# Nanobody substitutions against a RelE/ParE family toxin

The target is a type II toxin-antitoxin system RelE/ParE family toxin from Actinomycetota.

Target sequence: MTADEPYQIVVARSAARAIAEELPEFVATAVVETITGPLLSDPRRLGAALRNELEGLWSLRRDAYRVVYRIDDARREVVVLRVGHRREVYRPA

Starting nanobody, numbered sequentially along the chain: QVQLVESGGGLVQPGRSLRLSCAASGYTFAIILMAWYRQAPGKQRELVASINILGSANYADSVKGRFTISRDNGKNTVYLQMNSLKPEDTAVYYCNVDHSPYWGQGTQVTVSS

Computed backbone of the complex, before any changes:
């Protein structure tokens, strides 16, 4: 069943920059390992659906940091939109 | 249009070295994981090495200590330095990015006397 195939990862440039330059090293390492592996196997289990103005998006947690992503089942993609501190990552850009 | 162009293959004697390059172009998103795969005649494509945006690399057991993967994030280019080549390394080598279903034409590496 094609709906059960692993997802591909797509990462916005700003999210990739945050991973490479703005996170503590151990958090960045954990985030990269998660988004290139377990997140793609079961993106709904590893994160939580967001509500209200963020409806349709998902968030997973690493210490004080969050990865905000969208799940596109038709394209089999997980799209990472933002990575940052929990106090900042949900604010409008 | 996204494109992957592998280069650097050739015919070499056992024990010699080759350096492969792969340039990724047309990407509007960041590339987190770059990898080299190889496929010998009659075999399935297998992972050779991968490297993530943080510079952390992983290798197949059969190439550890002989091959080194590296990347230039500014150029979206991944390299494979292949030392101490053996006949069993003979294959078409492909690069891949972010587990994409898109593949280039690959570059042939032949290790023979």
């Amino acid at each position: 069943m094609t709906a059960d195939e692993p997802y591909q990862i797509v990462v916005a440039r700003s999210a990739a920059r945050a991973i490479a330059e703005e996170l503590p090293e151990f958090v960045a390492t954990a985030v990269v390992e998660t988004i290139t592996g377990p997140l793609l196997s079961d993106p709904r289990r590893l994160g939580a659906a967001l509500r209200n103005e963020l409806e349709g998006l998902w968030s997973l947690r690493r210490d004080a940091y969050r990865v905000v992503y969208r799940i596109d089942d038709a394209r089999r993609e997980v799209v990472v939109l933002r990575v940052g501190h929990r106090r900042e990552v949900y604010r409008p850009a | 249009q996204v494109q992957l162009v592998e280069s650097g293959g050739g015919l070499v004697q056992p024990g010699r070295s080759l350096r492969l390059s792969c340039a990724a172009s047309g990407y509007t998103f960041a590339i987190i994981l770059m990898a080299w795969y190889r496929q010998a005649p009659g075999k399935q494509r297998e992972l050779v090495a991968s490297i993530n945006i943080l510079g952390s690399a992983n290798y197949a057991d059969s190439v550890k200590g002989r091959f080194t993967i590296s990347r230039d994030n500014g150029k979206n280019t991944v390299y494979l330095q292949m030392n101490s080549l053996k006949p069993e390394d003979t294959a078409v080598y492909y690069c891949n990015v972010d587990h994409s279903p898109y593949w280039g034409q690959g570059t042939q590496v032949t290790v023979s006397s």

All structures and outcomes here come from computation, not laboratory measurement.

## 1. N to V at position 52

Binder N52, in CDR2, rests against target V32. Does a hydrophobic side chain suit this contact?

The substitution is expected to hurt, and the variant has no reliable binding pose. Valine's branching near the backbone may fit poorly here. The starting design remains the running best.

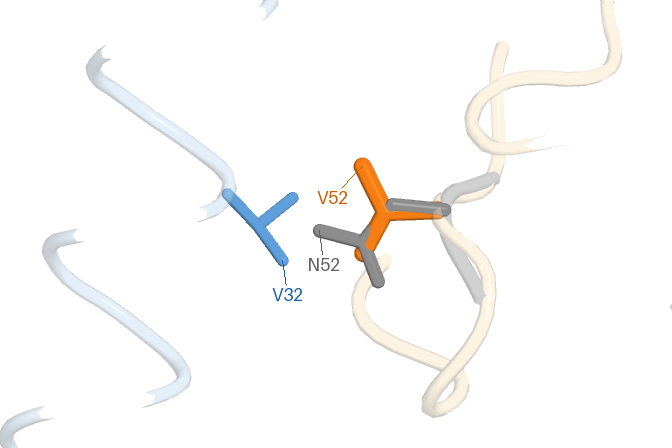
N to V at position 52, overlaid on the earlier pose, with the old side chain gray, the new one orange and target V32 blue. In every panel, a dashed line is a polar contact in that particular model; some don't hold up in repeat predictions, and the text doesn't count them.

## 2. L to V at position 54

Binder L54, also in CDR2, lies against A28 and V32 on a target helix. What does shortening it do?

Valine is expected to reduce affinity and is dropped. The binder's placement becomes uncertain, possibly because it takes leucine's length to cover both nonpolar residues.

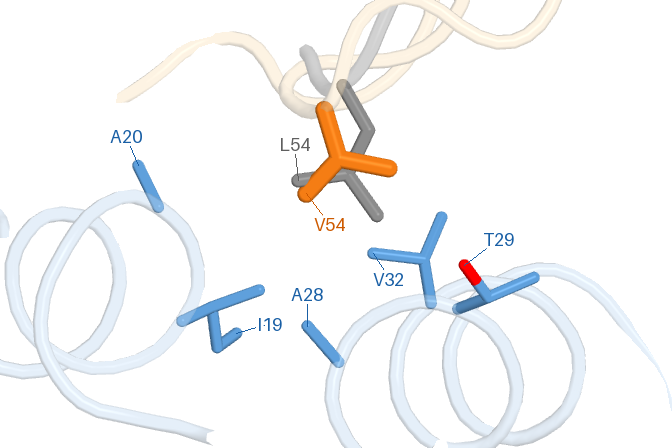
L to V at position 54, with target I19, A20, A28, T29 and V32.

## 3. A to M at position 30

In CDR1, binder A30 forms a backbone-to-backbone hydrogen bond with target V11. How does a longer side chain fare?

Little change in affinity is expected, so alanine stays. M30 contacts target R13 and A16 in place of the V11 bond, and the gain and loss may roughly cancel.

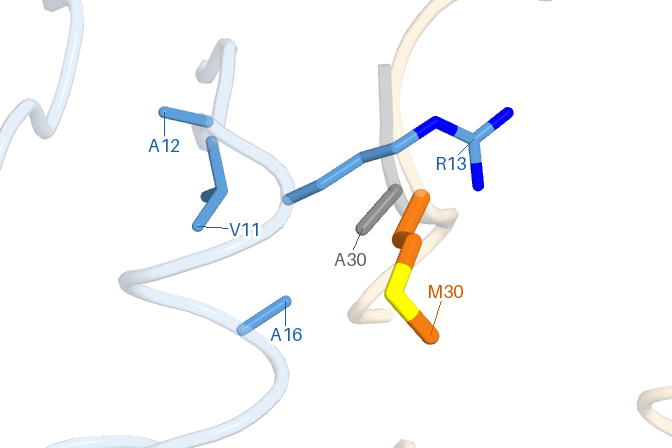
A to M at position 30, with target V11, A12, R13 and A16.

## 4. N to E at position 52

What if binder N52, the CDR2 neighbor of target V32, becomes longer and negatively charged?

Glutamate is expected to hurt and is set aside. No dependable pose emerges. Since valine also does worse, this position may prefer asparagine's compact, neutral amide.

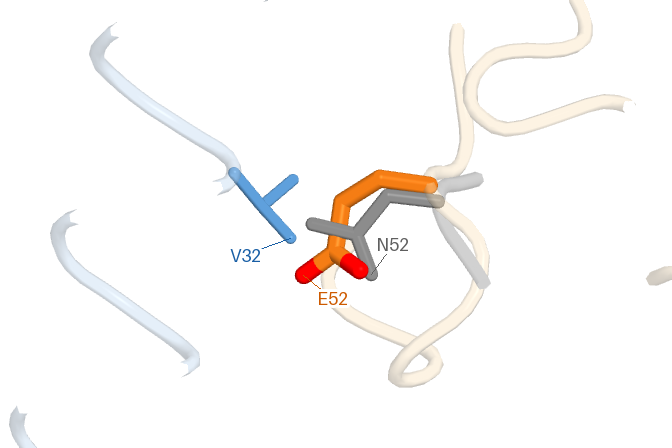
N to E at position 52, with target V32.

## 5. I to E at position 53

Binder I53, in CDR2, only grazes target A16 and V32. How does this position respond to a charge?

The substitution is expected to reduce affinity, so isoleucine remains. The variant cannot be placed with confidence. Even light contact with a nonpolar surface may be costly for a carboxylate, which prefers water.

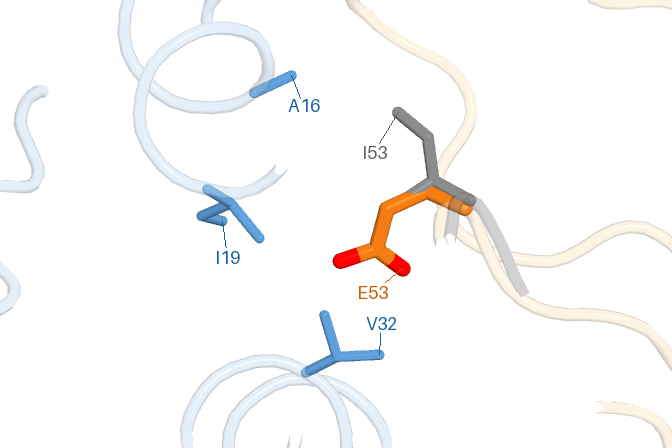
I to E at position 53, overlaid on the earlier pose, with target A16, I19 and V32.

## 6. L to D at position 54

What happens when aspartate replaces binder L54, the CDR2 residue covering target A28 and V32?

It is expected to hurt, leaving the starting design as the running best. The pose is uncertain. Together with valine, this suggests a need for both length and hydrophobicity, and aspartate also brings a charge to a nonpolar patch.

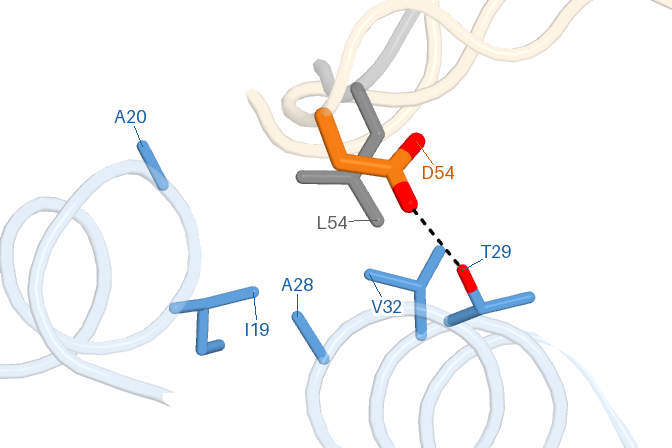
L to D at position 54, with target I19, A20, A28, T29 and V32.

## 7. T to E at position 28

Binder T28, in CDR1, hydrogen-bonds through its backbone to target R13. What does an acidic side chain do here?

Glutamate is expected to enhance affinity, and this variant becomes the running best. The backbone bond persists, while binder P101 loses its contact with target Q8. Attraction to the positive arginine is conceivable, but no salt bridge appears, and the contacts do not explain the gain.

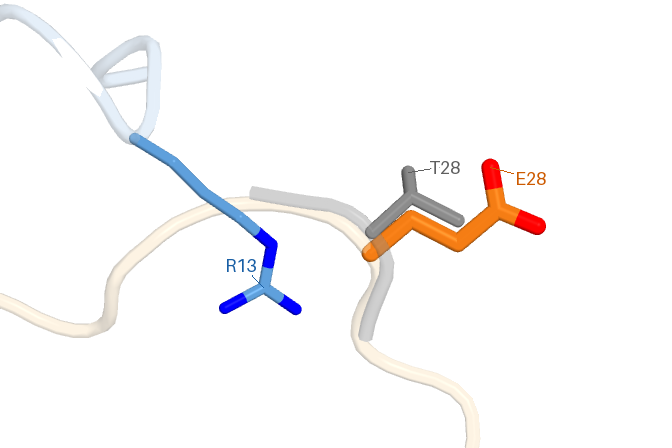
T to E at position 28, with target R13.

## 8. F to G at position 29

In the running best, binder F29 in CDR1 sits against V10 and V11 of a target strand. What follows from removing its side chain?

The removal is expected to help, and G29 is carried forward with E28. Glycine only brushes target V11 and R13, while binder P101 regains target Q8. Less bulk or greater backbone freedom may let the loop settle more comfortably beside the strand.

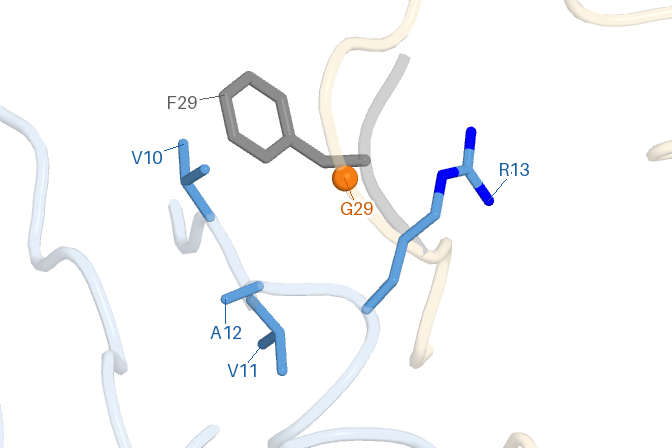
F to G at position 29, with target V10, V11, A12 and R13.

## 9. I to D at position 32

Binder I32, in CDR1, nestles against target V11 and T36. How does aspartate compare?

It is expected to reduce affinity sharply and is not kept. No reliable pose remains. The likely cause is that a hydrophobic anchor gives way to a charge in largely nonpolar surroundings.

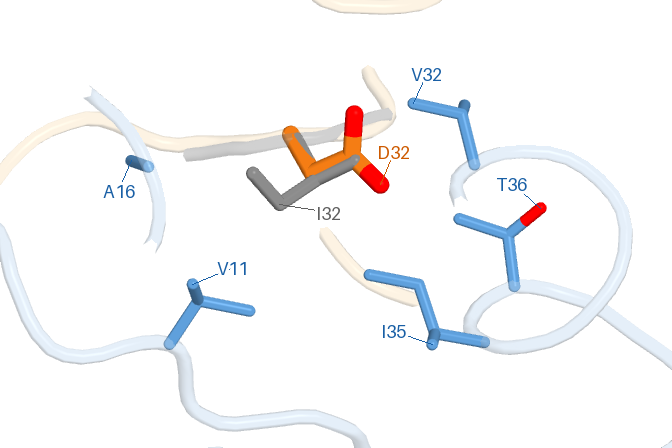
I to D at position 32, overlaid on the earlier pose, with target V11, A16, V32, I35 and T36.

## 10. S to Y at position 100

Binder S100, in CDR3, makes faint contact with target Q8. What does a large aromatic residue change?

Tyrosine is expected to hurt, so serine stays. Y100 touches target Q8 just as lightly, which leaves the decline unexplained by the contacts.

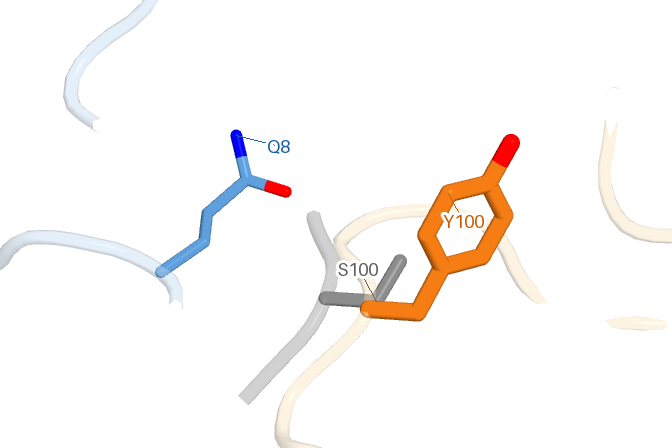
S to Y at position 100, with target Q8.

## 11. G to Y at position 29

Binder G29, in CDR1, skims target V11 and R13. What if a ring returns, this time bearing a hydroxyl?

The substitution is expected to reduce affinity, and the running best keeps glycine. Y29 does lean on target V10. Yet both aromatic residues trail glycine, suggesting that smallness or flexibility matters more here than added contact.

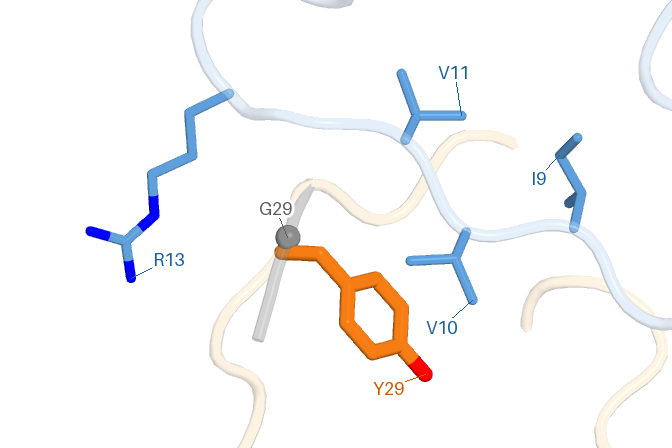
G to Y at position 29, with target I9, V10, V11 and R13.

## 12. A to E at position 30

Binder A30 pairs its CDR1 backbone with that of target V11. What is the effect of glutamate here?

It is expected to hurt greatly, and alanine is retained. The binder shifts, with E30 lying against target L81 and making a backbone hydrogen bond to target R82. Binder N52, H99 and P101 lose their respective contacts with target V32, T36 and Q8. Because methionine is tolerated, charge is a likelier cause than length.

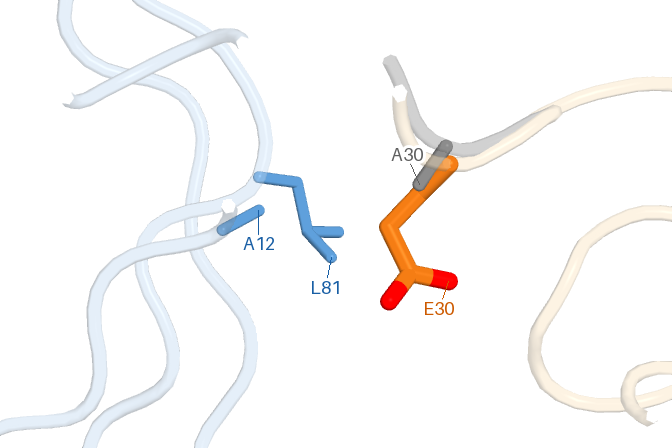
A to E at position 30, with the earlier binder overlaid on the variant's pose, beside target A12 and L81.

## 13. D to Y at position 98

Binder D98, in CDR3, rests on target I9 and shares a backbone-to-backbone hydrogen bond with it. How does tyrosine fare in its place?

Predicted affinity is about the same, so the running best is unchanged. Y98 gives up the I9 contacts and only grazes target T36. The contacts do not show why this costs so little, though shedding the charge might compensate.

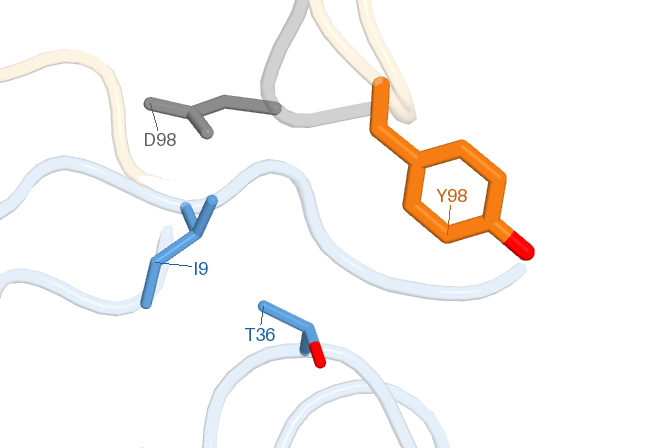
D to Y at position 98, with target I9 and T36.

## 14. E to N at position 28

In the running best, binder E28 in CDR1 now has only slight contact with target R13. Does switching to a neutral amide matter?

Asparagine is expected neither to help nor to hurt appreciably, and E28 stays. N28 lightly touches target V10 instead. A negative charge therefore seems unnecessary here, at least alongside binder G29.

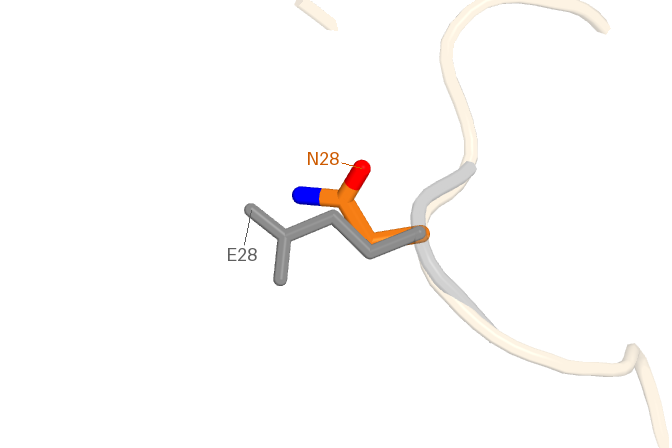
E to N at position 28, with no target residue near enough to be drawn.

## 15. H to Y at position 99

Binder H99, in CDR3, hydrogen-bonds to the backbone of target T36 and lies against target L40. What does a larger ring do?

Tyrosine is expected to enhance affinity and joins the running best. Y99 keeps both interactions and adds packing against target Q8 and T36, although binder I32 loses its T36 contact. The ring probably spans the target's strand and helix more fully while still offering a hydrogen-bonding group.

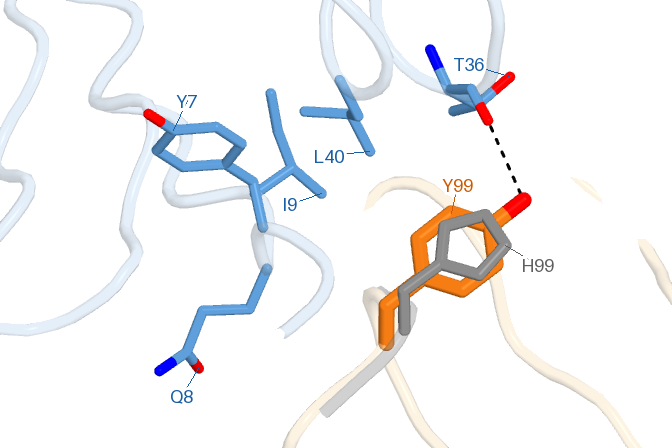
H to Y at position 99, with target Y7, Q8, I9, T36 and L40.

## 16. D to N at position 98

Binder D98, in CDR3, still sits against target I9, with their backbones hydrogen-bonded. What happens with an amide of similar shape?

The substitution is expected to help and is carried forward. N98 preserves both contacts and adds a side-chain hydrogen bond to the backbone of target I9. Elsewhere, binder L33 and P101 lose their contacts with target T36 and Q8, respectively. The likely advantage is that asparagine can donate a hydrogen bond where aspartate cannot. Neutrality alone seems insufficient, since tyrosine brings no gain.

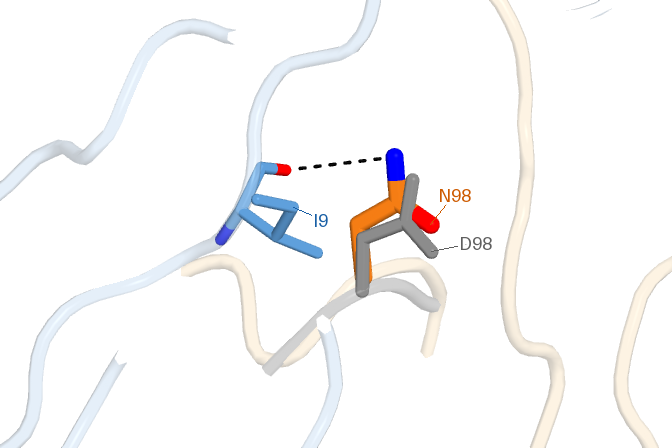
D to N at position 98, with target I9.

## The overall best design

The best design carries four substitutions: T to E at position 28, F to G at position 29, D to N at position 98 and H to Y at position 99. Together they are expected to enhance affinity greatly over the start, and the predicted interface is confident.

Final sequence: QVQLVESGGGLVQPGRSLRLSCAASGYEGAIILMAWYRQAPGKQRELVASINILGSANYADSVKGRFTISRDNGKNTVYLQMNSLKPEDTAVYYCNVNYSPYWGQGTQVTVSS

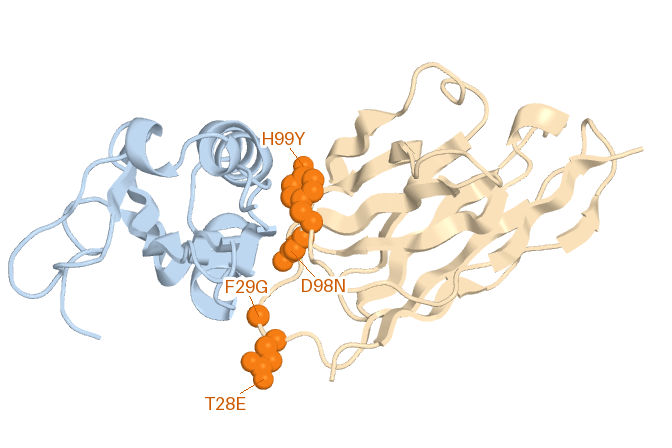
The whole final complex, with the target pale blue, the binder pale orange and side chains that differ from the start as orange spheres.

## What this target wants from a binder

The predictions favor hydrogen bonds along the target's strand, combined with packing on the neighboring helical surface. Binder A30 and N98 pair with the backbones of target V11 and I9, respectively, and a small amide at position 98 adds a further bond. Tyrosine at position 99 reaches target Q8, T36 and L40 and bonds to the T36 backbone.

Sizable aliphatic side chains are favored at binder position 32, against target V11, V32 and I35, and at position 54, against target A28 and V32. Nearby, binder N52 and I53 outperform the replacements tried. Glycine is preferred at position 29, while glutamate and asparagine serve about equally at position 28.

The predictions disfavor acidic residues at binder positions 52, 53 and 54, and especially at 30 and 32. They also argue against valine at 52 or 54, aromatic rings at 29 and tyrosine at 100.